Antibody Fv replacements against a gammaproteobacterial thioesterase

Target, a thioesterase from Gammaproteobacteria (residues unprefixed): MRITAADAGEETLTIVMPLKPEFERQAGTGQFHGGPIAALIDTAGCFALIMLQGHGVPTVNFRTDYLRPAVNTSLTAIAKVRRVGRLVGVVDVDVFDDDTRLVAVGRGTFGSQGD

Starting Fv (heavy chain H: and light chain L:, each numbered sequentially): VH: QVQLVQSGAEVKKPGSSVKVSCKASGGTSGHSSTSWVRQAPGQGLEWMGWILPMLGATNYAQKFQGRVIITADESSNTAYMELNSLKSEDTAVYYCAKHYFDLGFGFSSGSGRDRLIWGQGTMVTVSS VL: DIVLTQTPLSLPVSLGDQASISCRSSQSVEELGGEIRFHWYLQKPGQSPKLLIYKVSNRDSGVPDRFSGSGSGTDFTLKISRVEAEDLGVYFCSQITRGVIWTFGAGTKLELK

Co-folded model of the target and the binder:
């Protein structure tokens, strides 16, 4: 995974995750398994809050909806912070393929307190 | 205990640049962000900007946008602040301040204390 | 942009006095979102600032219990119940906001009468 944009003013963060053999649903298919996509959503959401808070935040929960197969593509996750409360923050994440098609969406809830 | 050691005092001419270093020693295994704060003689504290190397994220105070460059070298635990086009009003003590944090797990991350550590300060004098 | 306004800017005291320093934020800390990262620092002559109170009311390690912080919304207060000689110096309030923007008050000089 590689962070390609972190915009504190817009409260957005972009991560690109290339396809790797260990991410495939089945060897040789070129299709992402759901697990790596969910991990991308969790990571993008968490990092978007770390950008705003300046410290680590744990995942409380997240939800992933898989909308399209992701085949022979990299994935671009765009996280948008919806709210940062005293105890928790909420982040929406959209995941796109190389043709800018929406392949998954998610929402995460994360802790917002430091130490 | 983590200590921040900054580079030594500098005397600069107007129009030149300065690059101050801030090296962490005494070892913590966490992630950190670094802020740079300056204080002109007899004046208050003025935040200049911040870097979080983990994300490749920086943020600069509007007053310094375009003149300040904050960088970090994770391998040497050193952060840098470069201020360009120096003027006499840039004469100040320049501090680094580091926030250390771990990527917390579960609900225990809410212990309520930031670990903020200040460097000793670096005097930069800008004069003809 | 957040502005922190400290009052007074100079606070002459005798040893043993109570001291009270106010800091007002131009925006409510609740409206800024996130963890409330409102802190107080003491800077003694020739030294870097030292953390006294973090997150409004929590004393940093080694800070005597004669120091207390309080406040909410836009109004914050640092109190010293009995001023000692080691307490003399300049006190700064500070606030860290979203995007890790750090704002300082102008300072309050606690000095002997």
């Amino acid at each position: 995974m590689r962070i390609t944009a972190a915009d504190a003013g817009e409260e957005t963060l972009t991560i690109v995750m290339p396809l790797k053999p260990e991410f495939e649903r089945q060897a040789g298919t070129g299709q992402f398994h759901g697990g790596p996509i969910a991990a991308l959503i969790d990571t993008a959401g968490c990092f978007a809050l770390i950008m705003l808070q300046g410290h680590g935040v744990p995942t409380v929960n997240f939800r992933t909806d898989y909308l399209r197969p992701a085949v022979n593509t990299s994935l671009t996750a765009i996280a948008k912070v919806r709210r940062v409360g005293r105890l928790v923050g909420v982040v929406d994440v959209d995941v796109f393929d190389d043709d800018t098609r929406l392949v998954a969406v998610g929402r995460g809830t994360f802790g917002s307190q430091g130490d | 205990q983590v200590q921040l050691v900054q580079s030594g005092a500098e005397v600069k001419k107007p129009g030149s640049s300065v690059k101050v270093s801030c090296k962490a020693s005494g070892g913590t295994s966490g992630h950190s962000s670094t802020s740079w704060v300056r204080q002109a003689p007899g004046q208050g504290l003025e935040w200049m900007g911040w870097i979080l190397p983990m994300l490749g994220a920086t943020n600069y105070a509007q007053k310094f946008q375009g003149r300040v460059i904050i960088t970090a070298d994770e391998s040497s635990n050193t952060a840098y602040m470069e201020l360009n086009s120096l003027k006499s009003e840039d004469t100040a003590v320049y501090y680094c301040a580091k926030h250390y944090f771990d990527l917390g797990f579960g609900f225990s991350s809410g212990s309520g204390r930031d670990r903020l550590i200040w460097g000793q300060g670096t005097m930069v004098t800008v004069s003809s | 942009d957040i502005v922190l306004t400290q009052t007074p800017l100079s606070l002459p005291v005798s040893l043993g006095d109570q001291a009270s320093i106010s800091c007002r934020s131009s925006q409510s800390v609740e409206e800024l979102g996130g963890e409330i990262r409102f802190h107080w620092y003491l800077q003694k002559p020739g030294q870097s600032p030292k953390l006294l109170i973090y997150k409004v009311s929590n004393r940093d390690s080694g800070v005597p219990d004669r120091f207390s912080g309080s406040g909410s919304g836009t109004d914050f207060t640092l109190k010293i119940s009995r001023v000692e000689a080691e307490d003399l110096g300049v006190y700064f309030c500070s606030q860290i906001t979203r995007g890790v923007i750090w704002t300082f008050g102008a300072g309050t000089k606690l000095e002997l009468k």

All structures and binding effects described here were computed rather than measured.

1. H:S109D with L:G33F yielded a binder predicted to grip the target far less firmly than the starting design, which remained the baseline. H:Ser109 in CDR-H3 had only grazed target Pro58, as L:Gly33 in CDR-L1 had Val84. The variant could not be placed reliably, so the effects of the added charge and the added bulk were unresolved.

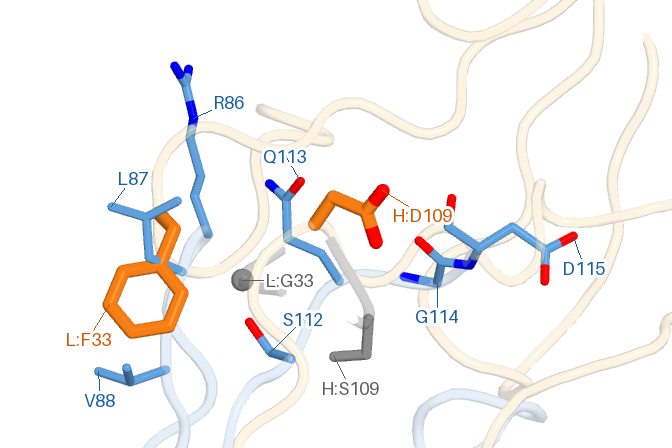
H:S109D and L:G33F overlaid on the earlier pose near target Arg86 and Asp115, with old side chains gray, new ones orange and target residues blue. These views use one predicted model apiece and draw its polar contacts as dashes; the text goes by what most predictions agree on, which may be fewer bonds.

2. Applied together, H:L52F, H:L103F and H:S109G were predicted to be strongly detrimental to binding and were dropped. Both leucines had lightly touched target Ile50, with H:Leu103 also near Gly56. No dependable complex emerged. The rigid rings may have crowded the helix bearing Ile50.

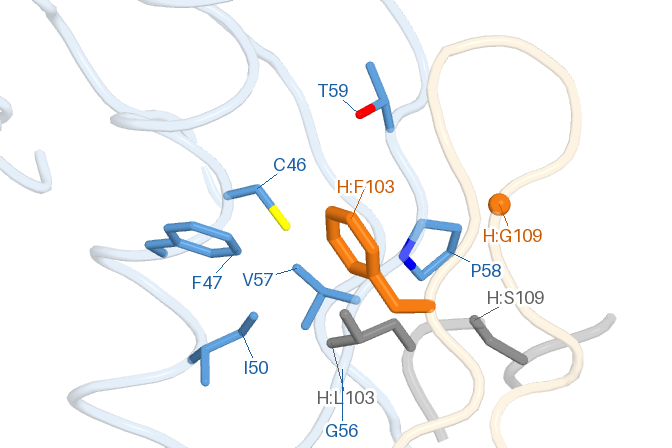
H:L103F and H:S109G near target Phe47, Ile50 and Pro58.

3. With H:G110W, H:R115G and L:G99R, predicted engagement faded sharply, and the baseline stood. L:Gly99 in CDR-L3 had hydrogen-bonded to target Leu52, backbone to backbone. H:Gly110 had skimmed Asp115, and H:Arg115 had lacked a steady partner. The new arrangement was uncertain, but large side chains in place of glycines could have distorted the loops.

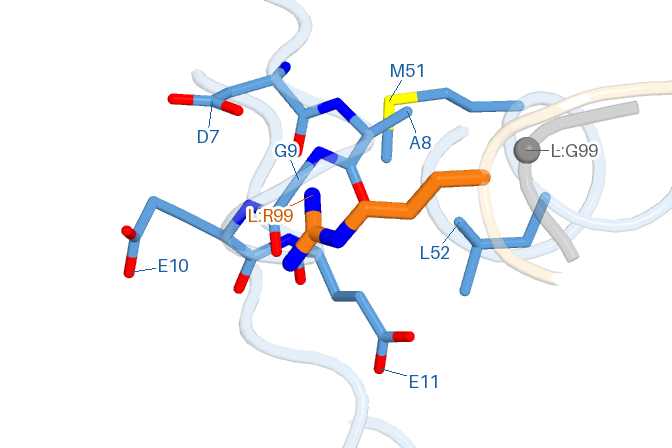
L:G99R on the earlier pose, near target Met51 and Leu52.

4. H:L55Q with H:S111G gave a much weaker modelled grip and was discarded. H:Leu55 in CDR-H2 had rested against target Ile3, Phe47, Ile50 and Met51, whereas H:Ser111 had merely brushed Asp115. The variant had no clear binding mode. Glutamine plausibly suited this hydrophobic patch poorly, since burying an amide without hydrogen-bond partners is costly.

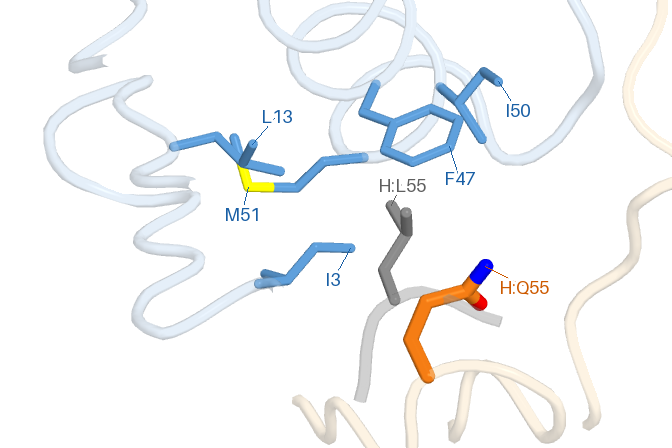
H:L55Q on the earlier pose, near target Ile3, Phe47 and Met51.

5. The combination of H:M54Y, H:G110L and L:E35H was predicted to harm binding severely and was not kept. H:Met54 had packed against target Phe47. L:Glu35 had lain against Gln113 and hydrogen-bonded to His55 and the Gly114 backbone. Rings may have failed to reproduce the contacts of these flexible side chains, though no trustworthy structure showed it.

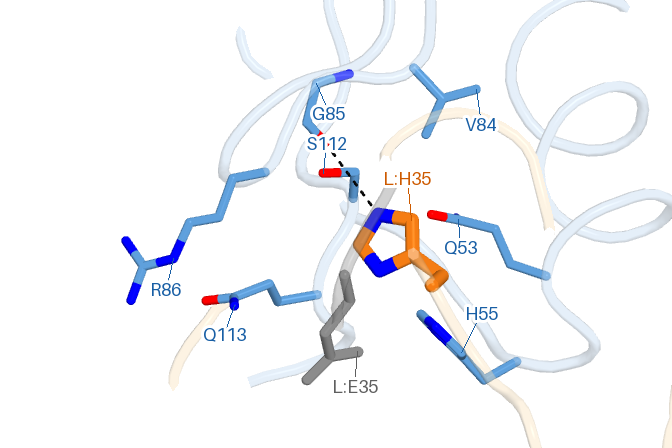
L:E35H near target Gln53, His55 and Gln113.

6. The H:F101Y, L:G33S and L:G99D variant's computed engagement fell steeply, leaving the baseline unchanged. H:Phe101 in CDR-H3 had sat against target Ile50, His55 and Gly56. The new contacts could not be established. A buried tyrosine hydroxyl or a disturbed backbone bond at L:Gly99 could each have contributed.

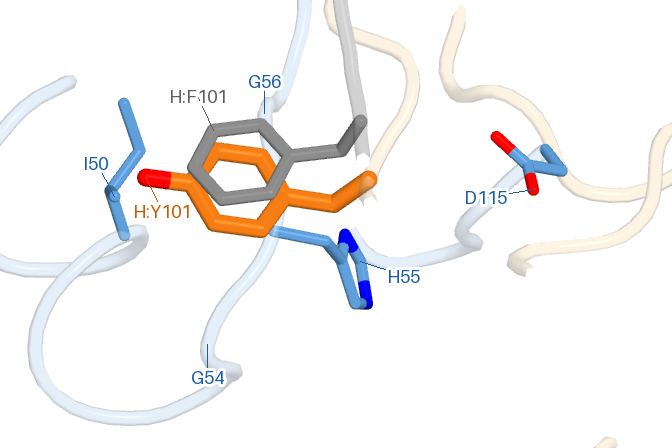
H:F101Y on the earlier pose, near target Ile50, His55 and Gly56.

7. H:S33F, H:S109G and L:R37Y yielded a binder predicted to grip more firmly, which became the baseline. In CDR-H1, H:Phe33 packed against target Gly54, which serine had only grazed; a glycine leaves backbone exposed for a ring to cover. L:Tyr37 hydrogen-bonded to His55, replacing arginine's bond to the Gln53 backbone, while H:Gly109 stayed marginal at Pro58. H:Trp50 and H:Asn59 gained packing on Ala8, although H:Leu55 lost Ile50 and Met51 and H:Phe101 lost Gly56. No replacement could be credited alone.

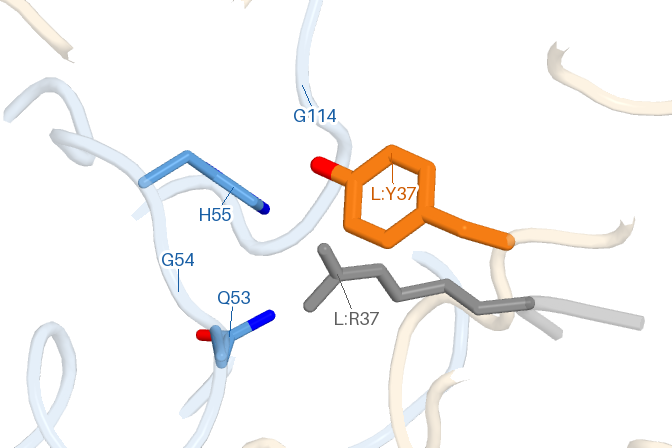
L:R37Y near target Gln53 and His55.

8. Applied to this new baseline, H:L55N with H:F105G was predicted to be highly detrimental and was dropped. H:Leu55 had been covering target Ile3, Leu13 and Phe47, while H:Phe105 had no lasting contact. The variant found no definite position. As in round 4, an amide facing a nonpolar patch was a plausible cause.

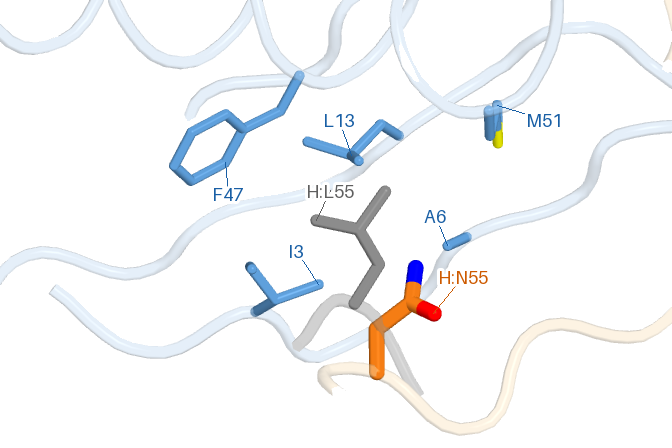
H:L55N on the earlier pose, near target Ile3, Leu13 and Phe47.

9. With L:R98F and L:G99K, modelled engagement weakened greatly, and neither was retained. L:Arg98 had formed a salt bridge with target Glu11 and leaned on Val84. The new geometry was unresolved, but phenylalanine could not supply that charge pairing, and lysine may have strained the neighbouring backbone bond to target Leu52.

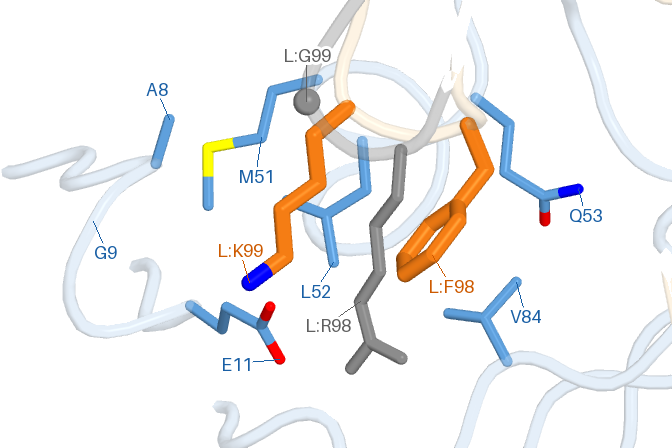
L:R98F and L:G99K on the earlier pose, near target Glu11, Leu52 and Val84.

10. H:L52F with H:R113G produced a far looser predicted grip, so the baseline held. H:Leu52 had only skimmed target Ile50, and H:Arg113 had done the same at Asp115. These faint contacts did not explain so large a loss, and the variant gave no reliable structure.

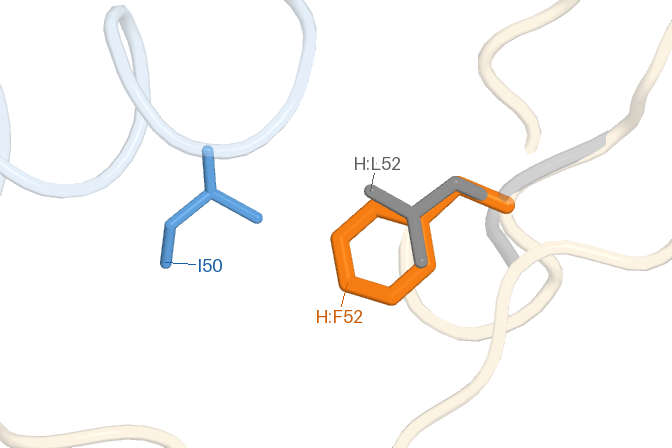
H:L52F on the earlier pose, near target Ile50.

11. Together, H:L55F, H:A57V and L:G33F were computed to be very damaging to binding and were set aside. H:Ala57 and L:Gly33 had been at the edge of contact with target Ala6 and Val84, respectively. Phenylalanine preserved the hydrophobicity of H:Leu55, so shape may also have mattered at the Phe47 patch, but the accompanying replacements and an uncertain pose left this open.

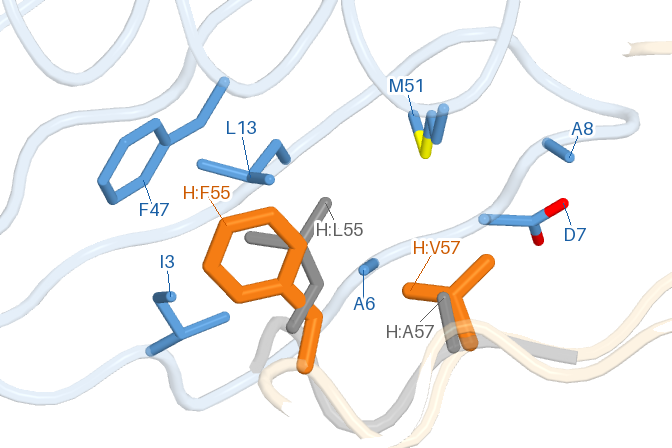
H:L55F and H:A57V on the earlier pose, near target Ile3, Ala6 and Phe47.

12. The H:L52V and H:F105N variant's predicted engagement dropped sharply, and it was discarded. H:Leu52 had made only glancing contact with target Ile50, H:Phe105 had made no steady contact, and the variant could not be positioned. Contacts offered no explanation, though either original residue might have supported loop shape.

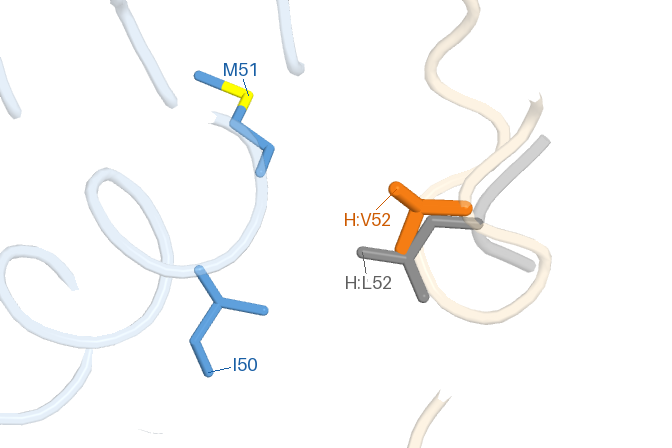
H:L52V on the earlier pose, near target Ile50 and Met51.

13. H:F107K with L:Y37H yielded a binder expected to hold the target more firmly, and both were carried forward. Neither H:Phe107 nor H:Lys107 touched the target consistently, and L:His37 gave up tyrosine's hydrogen bond to His55 without finding another partner. Elsewhere, H:Leu55 regained Met51, H:Arg113 hydrogen-bonded to the Gln53 backbone, and L:Arg98 settled against target Leu52. The benefit therefore seemed indirect and could not be assigned to either replacement.

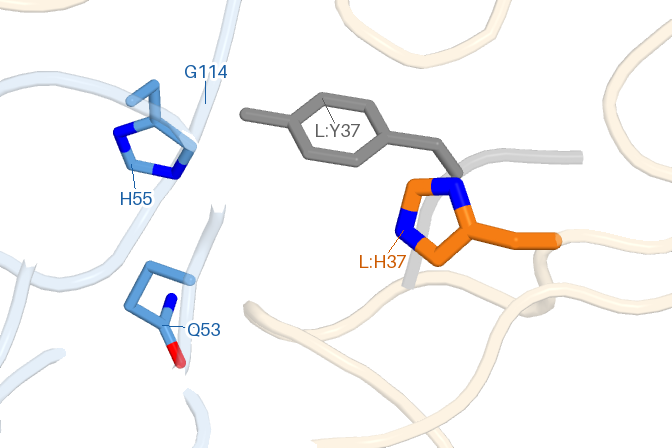
L:Y37H near target Gln53, His55 and Gly114.

14. Applied to that binder, L:G33L with L:H37R was predicted to be beneficial and set a new baseline. L:Gly33 had only brushed the target. L:Leu33 nestled against Gln53, Val57, Val84 and Val88, while its backbone hydrogen-bonded to Ser112 and the backbones of Gly85 and Arg86. The restored L:Arg37 recovered its bond to the Gln53 backbone as H:Arg113 lost its own. L:Leu32 added a backbone hydrogen bond to Gln53 and packing on Val84, and H:Met54 reached Ile50. Leucine plausibly fitted the valine cluster better than the phenylalanine or serine tried earlier, although none was tested alone.

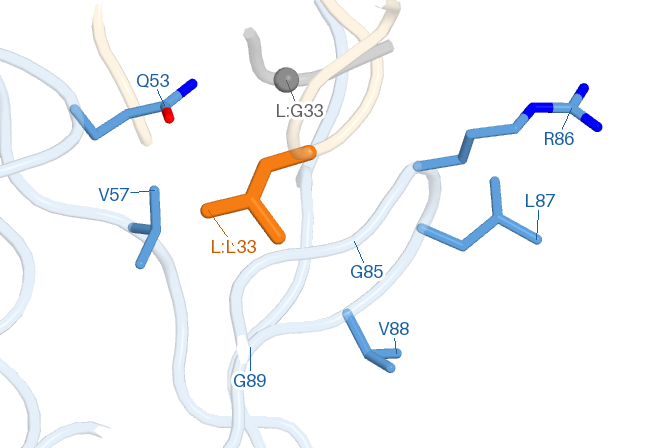
L:G33L near target Gln53, Val57, Arg86 and Val88.

15. With H:F33V and L:R98W, computed engagement faded drastically, and the baseline was kept. H:Phe33 had covered target Ile50 and Gly54, while L:Arg98 had paired with Glu11 and lain along Leu52 and Val84. No convincing complex formed in the model. Valine's shorter reach and the loss of the positive charge were both credible causes.

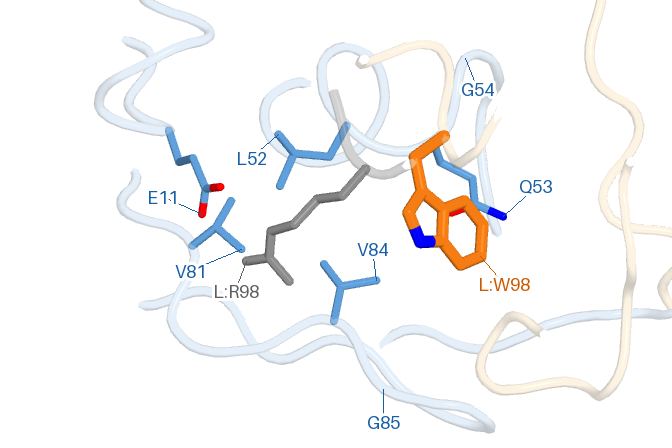
L:R98W on the earlier pose, near target Glu11, Leu52 and Val84.

16. H:N59M with H:R113L gave a binder predicted to grip far less firmly, and both were dropped. H:Asn59 had rested on target Ala8, and H:Arg113 on His55. The variant's placement was unreliable, and these packing contacts did not reveal why more hydrophobic side chains fared so poorly.

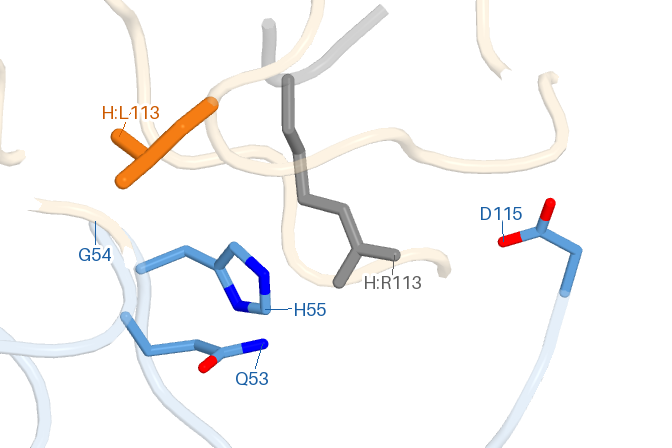
H:R113L on the earlier pose, near target Gln53, His55 and Asp115.

The best design came from round 14 and was predicted to bind far better than the start. It carried H:S33F, H:F107K, H:S109G and L:G33L, with L:Arg37 restored.

Final sequence: VH: QVQLVQSGAEVKKPGSSVKVSCKASGGTSGHSFTSWVRQAPGQGLEWMGWILPMLGATNYAQKFQGRVIITADESSNTAYMELNSLKSEDTAVYYCAKHYFDLGFGKSGGSGRDRLIWGQGTMVTVSS VL: DIVLTQTPLSLPVSLGDQASISCRSSQSVEELLGEIRFHWYLQKPGQSPKLLIYKVSNRDSGVPDRFSGSGSGTDFTLKISRVEAEDLGVYFCSQITRGVIWTFGAGTKLELK

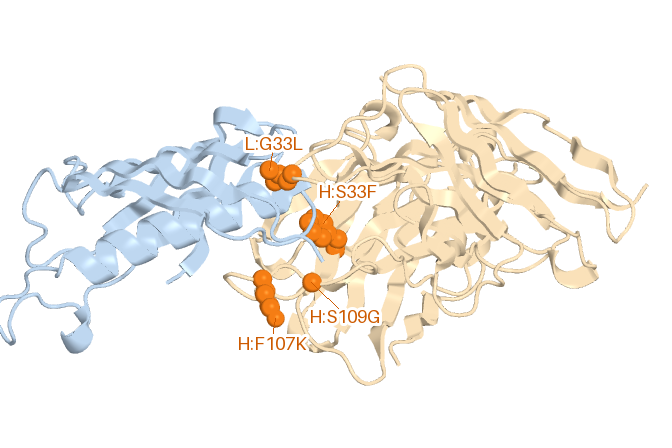
The whole final complex, with the target pale blue, the binder pale orange and side chains that differ from the start as orange spheres.

The predictions favored nonpolar cover for the target helix bearing Phe47, Ile50 and Met51, supplied by H:Phe33, H:Trp50, H:Met54, H:Leu55, H:Ala57, H:Phe101 and H:Leu103. They also favored an aliphatic side chain, L:Leu33, among Val57, Val84 and Val88, with the CDR-L1 backbone bonded to Gly85 and Arg86. Complementary charges accompanied this packing: L:Arg98 paired with Glu11, and L:Glu31 with Arg86. Long polar side chains supplied hydrogen bonds, from L:Glu35 to Gln53 and His55 and from L:Arg37 to the Gln53 backbone, although the latter position also tolerated tyrosine and histidine.

The predictions disfavored variants with amides or a ring in place of H:Leu55, aromatics in place of L:Arg98, or charged residues in place of the backbone-bonding L:Gly99. Variants that altered H:Leu52, H:Phe105, H:Gly110 or H:Arg113 also fared badly, so sparse contact was no assurance that a position was free to change. Every round combined replacements, so these preferences remained inferences about individual positions.